Biochemist: This site on a SpoVT-AbrB domain-containing protein from Planctomycetota mixes greasy side chains, exposed backbone and charges of both signs. How does an antibody Fv cover the grease while satisfying the polar groups?

The target: MRYIEMTGHALMSIVEPGEVPPEQIQRAGLTEGCLVRVNEQGDIEVRRHDRWELIGGLVGGFGPRAERASGRTWA

The starting Fv, numbered sequentially along each chain: VH: QVQLVQSGAEVKKPGSSVKVSCKTSGGSSSSDVYNWVRQAPGQGPEWMGRVRLSKGTANYAQKFQGRITITADKSTSTAYMELSSLTSEDTAIYYCARNDMSLFGWSFAYWGQGTLVTVSS VL: QSVLTQPPSASGTPGQRVTISCSGSSSNIRSAGVNWYQHLPGTAPKLLMSSNNNRASGVPARFSGSKSGTSASLAISGLRSEDEADYYCASRDSDEVVWVFGGGTKLTVL

A model of the two together, with the target as the first chain:
């Protein structure tokens, strides 16, 4: 499985208004400086000190948004 | 009250296909994600794939890639799962399940009643 | 082929506390946590718990969940006859990129 890594800031720039309520961002412990990664199915993981932790996912249409925000490709 | 209502039980021959429907009543969102999960006799549930209602794009478990198609019709709030090249190992109860409205939630908040598919000669 | 391991059965008497275990791995429970589902045969399955210990709407406080490392547990205190059901744990597996389930635990209330 391939991943694209990005900052929490970059991730939030590709999330459309209303896709994620602010209280869910807070519960996930997602800040602008966090290291996150997204896989090809849109699963979103945040780096904790000793592991990657799944916090949710985006389904459908997400791939191009992740490529633009990170400057990387899935290929 | 949100309810997912599935199409009725089916008896199929090996080599054929089945298409199961799952209709939401009581409200749906274009962000909703429909999942398909099956449970064969004596086994635990097995996730098959999912589709987002608004985008129509599906993700499949690799085990089913090539013989499963999951689609959604926004105008009727209905998802469909079609499984081809059936064998007796595909005999199972097939469930549809929806995630809640949260993109940071990975729980199946709503489930259909299940559709028994029996594959026999 | 249940990726998560659950005991096949559990039992208790009304008023008792029962726990149901769920054993997984670093690629699922440790990284993604666990959800719990209740299934009464002949009805649709029902979400009980998400994110290890978050009760779904309408689920009584006597249901609770926990996670430690690669294992999780569902506890039911004040056991009632209506709790007699099948219970399934589920997680997201990061290696296979699928949802994985336990084989289920049949809870009998004596």
């Amino acid at each position: 499985m391939r991943y694209i890594e990005m900052t929490g800031h970059a991730l939030m720039s590709i999330v459309e208004p209303g896709e994620v309520p602010p209280e869910q961002i807070q519960r996930a412990g997602l800040t602008e400086g966090c290291l996150v990664r997204v896989n090809e199915q849109g699963d979103i993981e945040v780096r904790r000190h000793d592991r990657w932790e799944l916090i949710g996912g985006l389904v459908g249409g997400f791939g191009p948004r992740a490529e633009r925000a990170s400057g990387r490709t899935w290929a | 009250q949100v309810q997912l209502v599935q199409s009725g039980a089916e008896v199929k021959k090996p080599g054929s296909s089945v298409k199961v429907s799952c209709k939401t009543s009581g409200g749906s969102s274009s962000s909703d994600v429909y999942n398909w999960v099956r449970q064969a006799p004596g086994q635990g549930p097995e996730w098959m794939g999912r589709v987002r209602l608004s985008k129509g794009t599906a993700n499949y478990a690799q085990k089913f890639q090539g013989r499963i198609t999951i689609t959604a019709d926004k105008s009727t709030s209905t998802a469909y799962m079609e499984l081809s090249s059936l064998t007796s190992e595909d005999t199972a109860i097939y469930y549809c399940a929806r995630n809640d409205m949260s993109l940071f939630g990975w729980s199946f908040a709503y489930w259909g009643q299940g559709t028994l598919v029996t594959v026999s000669s | 082929q249940s990726v998560l391991t659950q005991p096949p059965s559990a039992s208790g008497t009304p008023g008792q506390r029962v726990t149901i275990s769920c054993s997984g791995s670093s690629s699922n429970i440790r990284s993604a946590g666990v959800n719990w589902y209740q299934h009464l045969p002949g009805t649709a399955p029902k979400l009980l718990m998400s994110s290890n210990n978050n009760r779904a709407s309408g689920v009584p406080a006597r249901f609770s969940g926990s996670k430690s490392g690669t294992s999780a547990s569902l506890a039911i205190s004040g056991l009632r006859s209506e709790d007699e059901a099948d219970y399934y744990c589920a997680s997201r597996d990061s290696d296979e990129v699928v949802w994985v389930f336990g084989g289920g635990t049949k809870l009998t209330v004596l």

Structural biologist: All structures and outcomes here are computed rather than measured. Each variant is compared with the parent, the best design so far.

Biochemist: Would heavy-chain S31H/L103I with light-chain R92Y/V97G strengthen the grip?

Structural biologist: No, the predicted grip is far weaker, with no reliable pose. Tyrosine cannot reproduce light-chain Arg92's salt bridge to target Asp43, but four swaps share the blame.

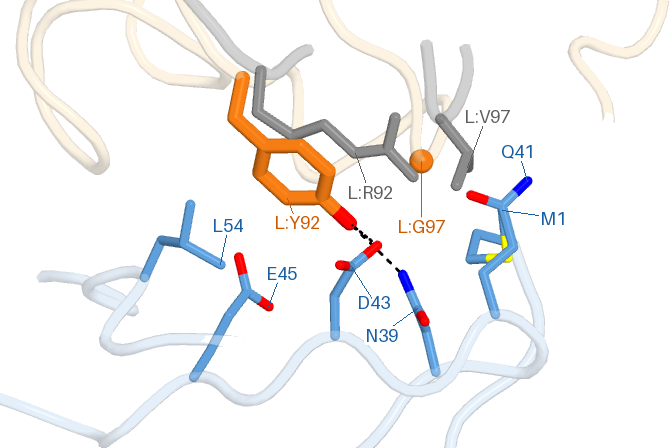
Light-chain R92Y/V97G near target Met1, Gln41 and Asp43, with old side chains gray, new ones orange and target residues blue. Only one of the repeated predictions is pictured each time, with dashes for its possible hydrogen bonds; the text goes by what most predictions agree on, which may be fewer bonds.

Biochemist: Does heavy-chain N59S/S102R/F104Y with light-chain R30N strengthen the hold?

Structural biologist: No, predicted binding gets much weaker and the placement uncertain. Heavy-chain Phe104 sits among target Val20, Gln24, Leu30, Ile44 and Ile55, a largely greasy pocket where a hydroxyl may be unwelcome.

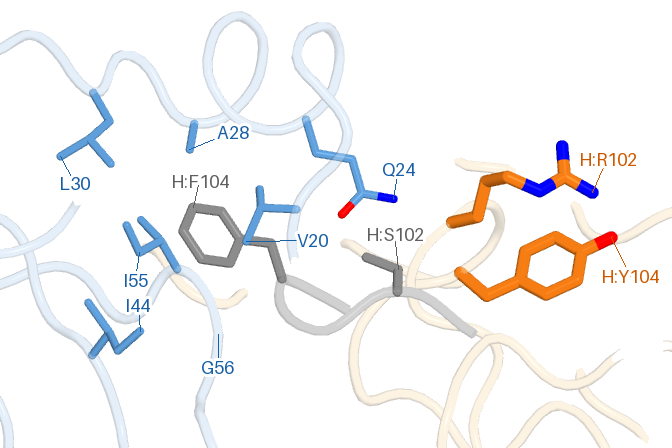
Heavy-chain F104Y/S102R on the parent's pose, near target Val20, Gln24 and Ile55.

Biochemist: Is binding enhanced by light-chain R30M/V97P?

Structural biologist: No, it is essentially unaltered in the prediction, so the parent stays. Proline keeps valine's contacts with target Met1 and Gln41. Methionine gives up a salt bridge to target Asp50, which seems dispensable.

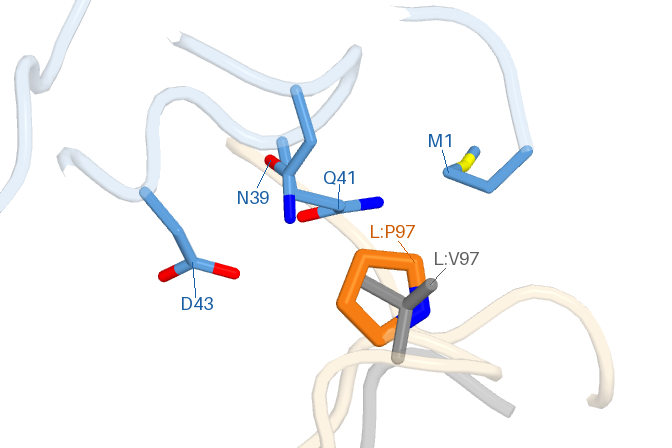
Light-chain V97P near target Met1 and Gln41.

Biochemist: Would heavy-chain N59L/L103T bind better or worse?

Structural biologist: Far worse, as modelled, with no dependable pose. Heavy-chain Asn59 only grazes target Gln41, while Leu103 rests against target Leu58. Threonine may be too polar there, though neither swap is isolated.

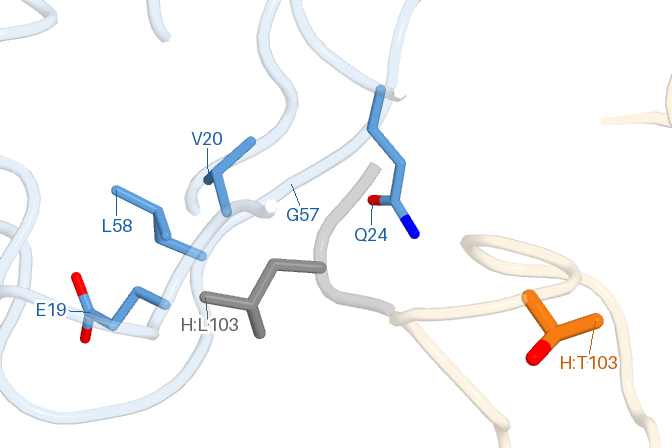
Heavy-chain L103T on the parent's pose, near target Val20 and Leu58.

Biochemist: Is binding lost with heavy-chain F104M and light-chain A32V?

Structural biologist: Yes, predicted binding declines sharply, leaving no trustworthy pose. Flexible methionine may fill the pocket less well than phenylalanine, or valine may crowd target Leu54, which the alanine touches.

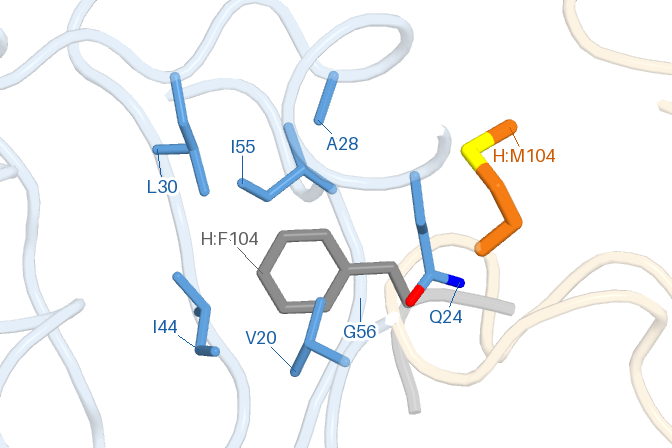
Heavy-chain F104M near target Val20, Leu30 and Ile55.

Biochemist: Is light-chain S31W/V97E likely to make the binder stickier?

Structural biologist: No, it is predicted to be far less sticky, without a settled pose. Tryptophan's bulk could disturb serine's backbone hydrogen bond to target Leu54, or glutamate could be repelled by target Asp43.

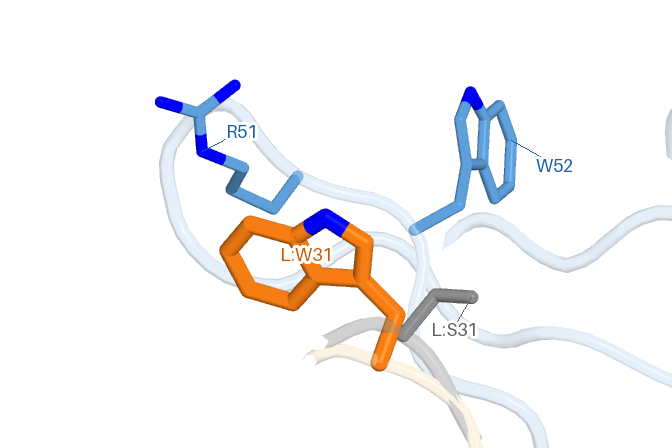
Light-chain S31W near target Arg51 and Trp52.

Biochemist: Would heavy-chain L103V with light-chain S31K strengthen the grip?

Structural biologist: No, computed binding stays roughly level, and neither is kept. Valine retains target Leu58 and makes backbone bonds to target Glu19 and Gly57. Lysine keeps the backbone bond and pairs with target Glu45, but repulsion from target Arg37 may offset that.

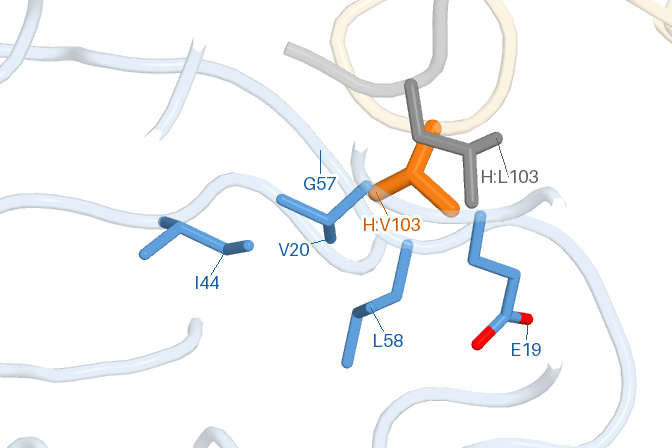
Heavy-chain L103V near target Glu19, Gly57 and Leu58.

Biochemist: Does heavy-chain S31H with light-chain S94R strengthen the hold?

Structural biologist: Yes, predicted binding strengthens, making this the new parent. Both serines contribute little contact. Histidine reaches an acidic target loop, hydrogen-bonding to Glu16 and the Pro17 backbone. Arginine pairs with target Glu45 and bonds to the Trp52 backbone, despite nearby Arg37. Either could drive the gain.

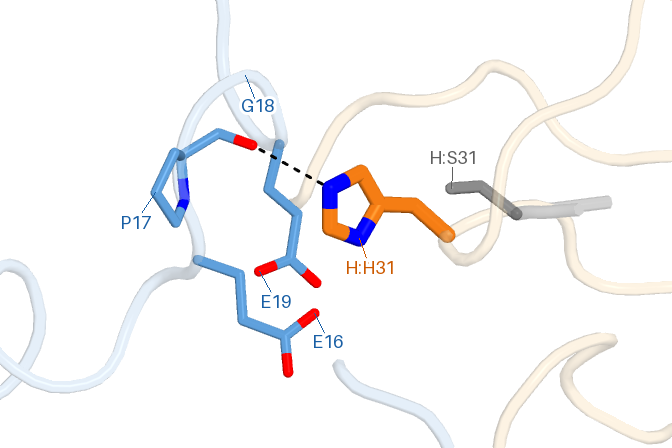
Heavy-chain S31H near target Glu16, Pro17 and Glu19.

Biochemist: Is binding enhanced by heavy-chain N59Q/M101N/L103H with light-chain R92Y?

Structural biologist: No, it is greatly diminished in the model, and no pose is convincing. Polar histidine replaces a leucine nestled against target Val20, Ile44 and Leu58, and the arginine for target Asp43 is gone again. Both are plausible causes.

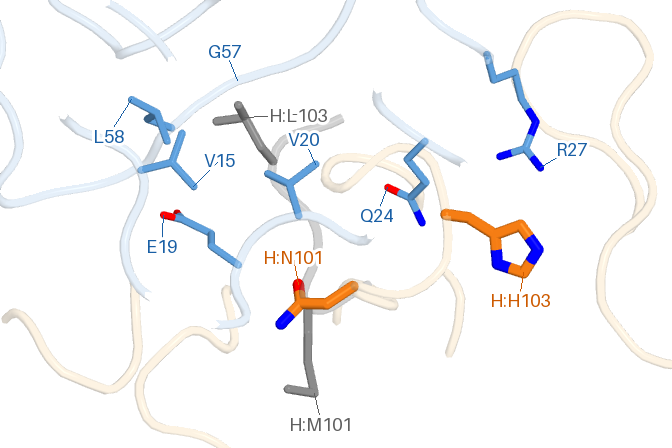
Heavy-chain L103H/M101N on the parent's pose, near target Glu19, Val20 and Leu58.

Biochemist: Would heavy-chain G105R with light-chain R94H bind better or worse?

Structural biologist: Neither; the prediction is about the same, so the parent stands. Heavy-chain 105 makes no lasting contact either way. Histidine trades the salt bridge to target Glu45 for a hydrogen bond, suggesting a polar partner suffices.

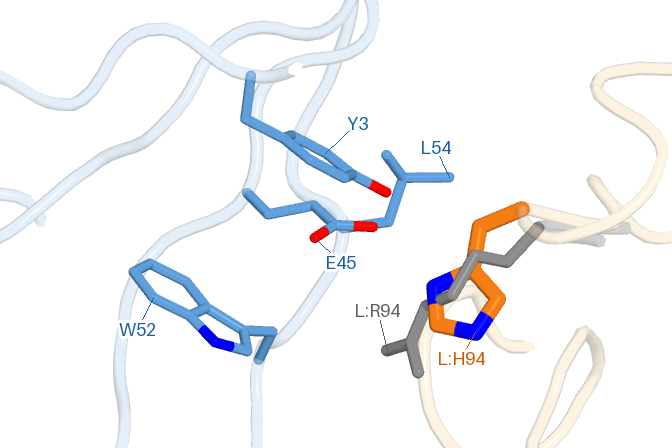
Light-chain R94H near target Glu45 and Trp52.

Biochemist: Is binding lost with heavy-chain L103I/W106L?

Structural biologist: No, the model shows a gain, and both carry forward. Isoleucine keeps target Leu58 and the Gly57 backbone bond. Leucine, like tryptophan, covers target Leu54 and Gly56, but exchanges Asp43 for Ile55. That greasier match may help, though the contacts don't clearly explain the gain.

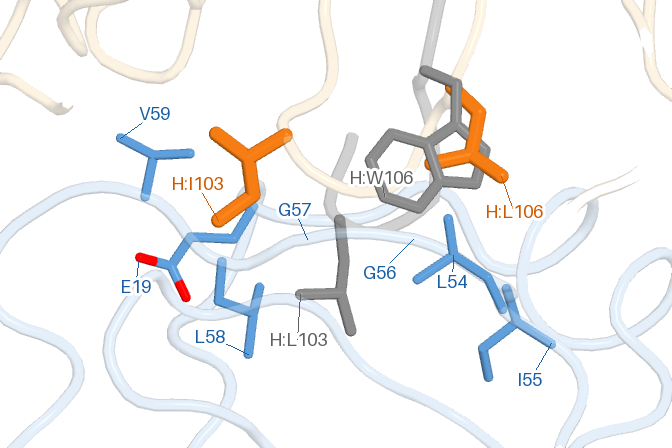
Heavy-chain L103I/W106L near target Leu54, Ile55 and Leu58.

Biochemist: Is heavy-chain N99R/M101P with light-chain V97G/W99T likely to make the binder stickier?

Structural biologist: Yes, it is predicted to be stickier and becomes the parent. Arginine reaches the target Gly57 backbone, which asparagine does not. Proline brushes target Gly18 and Glu19, glycine relaxes the contact with Met1 and Gln41, and threonine, like tryptophan, makes no steady contact. Heavy-chain Arg52 also gains a bond to the target Gly60 backbone. No swap earns sole credit.

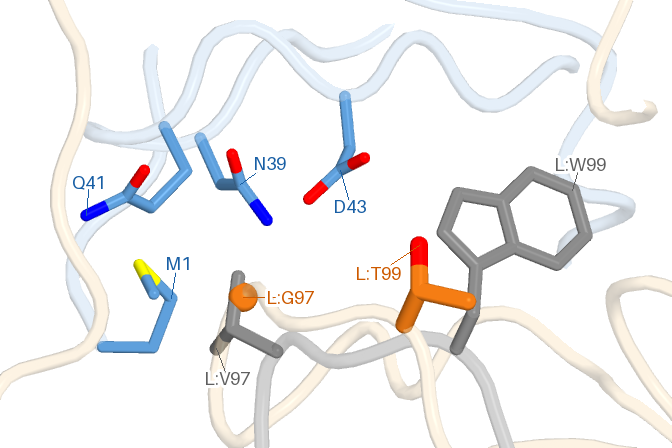
Light-chain V97G/W99T near target Met1, Asn39 and Gln41.

Biochemist: Would heavy-chain R99N with light-chain R30G/A32G/R92Y strengthen the grip?

Structural biologist: No, the predicted grip weakens greatly, with no credible pose. The swaps remove side chains contacting target Gly57, Leu54 and Asp43. Every variant carrying R92Y fares badly, though it never appears alone.

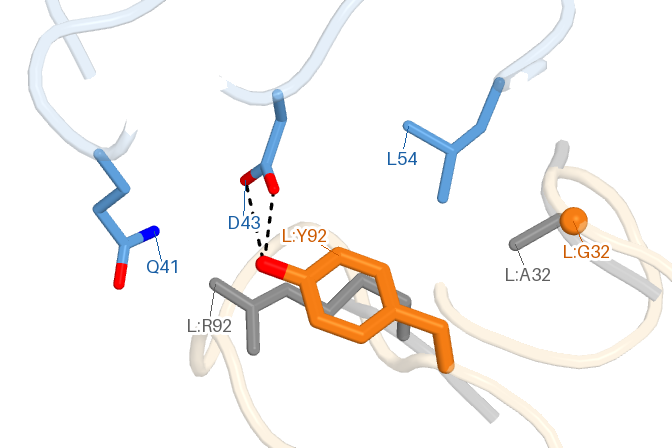
Light-chain R92Y/A32G near target Asp43 and Leu54.

Biochemist: Does light-chain R94Y/G97Q strengthen the hold?

Structural biologist: No, modelled binding gets far weaker and the pose is unresolved. Tyrosine may suit target Glu45 less well than arginine or histidine, or glutamine may crowd the spot beside target Asn39 and Gln41.

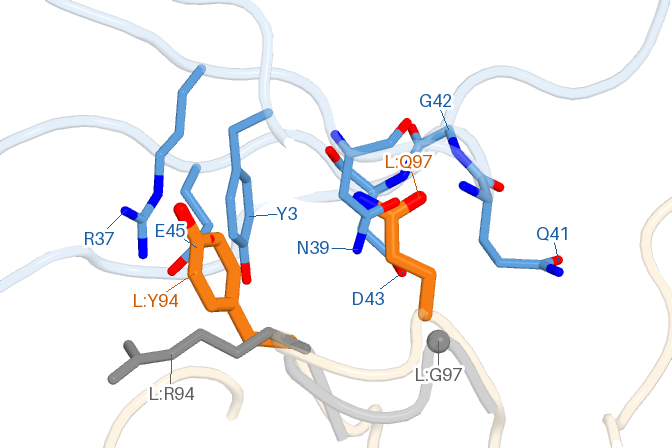
Light-chain R94Y/G97Q on the parent's pose, near target Asn39, Gln41 and Glu45.

Biochemist: Is binding enhanced by heavy-chain H31R with light-chain R30G?

Structural biologist: No, predicted binding is essentially unaltered, and the parent remains. Arginine preserves histidine's contacts with the target Pro17 backbone and Glu19. Light-chain Arg30 only skims target Asp50 and Arg51 by now, so it seems expendable.

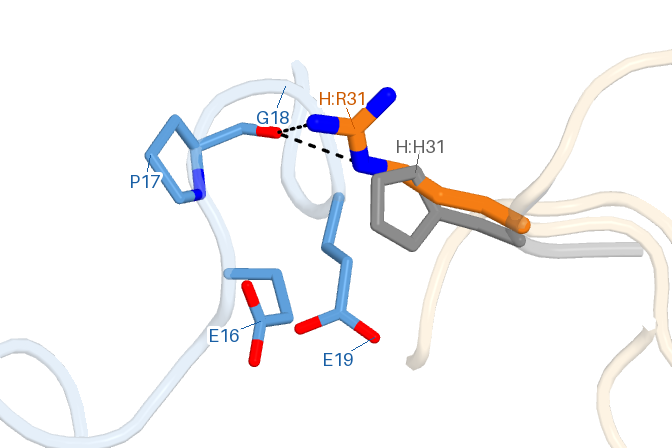
Heavy-chain H31R near target Pro17 and Glu19.

Biochemist: Would heavy-chain F104I with light-chain G97W bind better or worse?

Structural biologist: Far worse, by prediction. Isoleucine loses target Val20, Gln24, Ile25 and Leu30, and both heavy-chain bonds to target Gly57 disappear. Tryptophan spreads over target Arg2, Tyr3 and Asn39 through Gln41, perhaps displacing the binder.

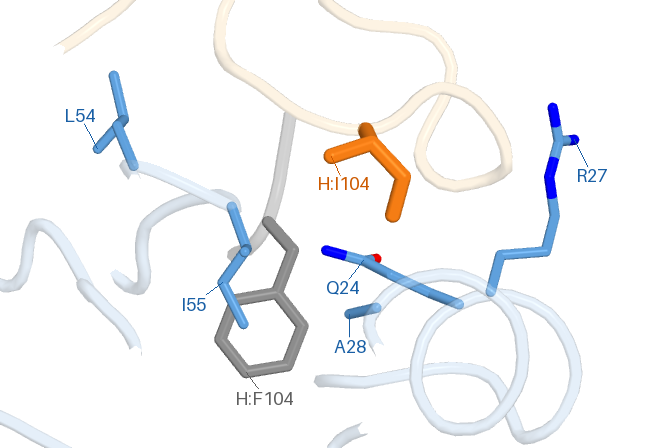
Heavy-chain F104I, with the parent laid onto the new pose, near target Arg27, Ala28 and Ile55.

Biochemist: Which design comes out best?

Structural biologist: The one carrying heavy-chain S31H/N99R/M101P/L103I/W106L and light-chain S94R/V97G/W99T. It is predicted to bind far better than the start, with moderate confidence in its interface.

Its sequence: VH: QVQLVQSGAEVKKPGSSVKVSCKTSGGSSSHDVYNWVRQAPGQGPEWMGRVRLSKGTANYAQKFQGRITITADKSTSTAYMELSSLTSEDTAIYYCARRDPSIFGLSFAYWGQGTLVTVSS VL: QSVLTQPPSASGTPGQRVTISCSGSSSNIRSAGVNWYQHLPGTAPKLLMSSNNNRASGVPARFSGSKSGTSASLAISGLRSEDEADYYCASRDRDEGVTVFGGGTKLTVL

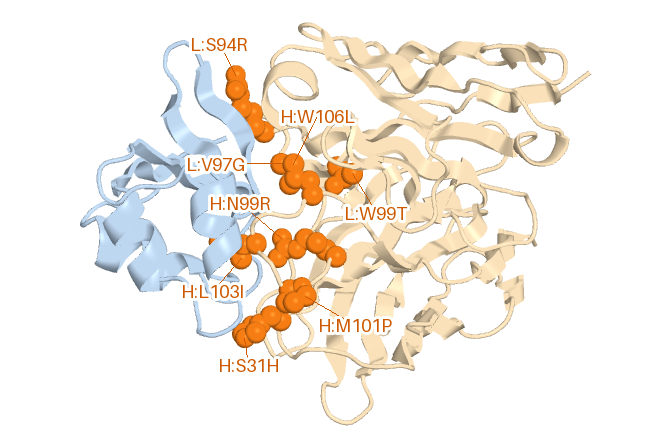
The final complex, with target pale blue, binder pale orange and changed side chains as orange spheres.

Biochemist: What does this target want?

Structural biologist: The predictions favor a hydrophobic heavy-chain CDR3: phenylalanine at 104 in the pocket, an aliphatic residue at 103 against target Leu58, and leucine at 106 over target Leu54.

Around it, they favor hydrogen-bond donors: heavy-chain histidine or arginine at 31 and Arg52 for the acidic loop, heavy-chain Arg50 and Arg99 for exposed backbone, light-chain Arg92 for target Asp43, and light-chain arginine or histidine at 94 for target Glu45. Light-chain 30 is permissive.

With the caveat that swaps come in groups, they suggest avoiding replacement of heavy-chain Phe104, polar residues at heavy-chain 103, tyrosine at light-chain 92 or 94, and long or bulky side chains at light-chain 97.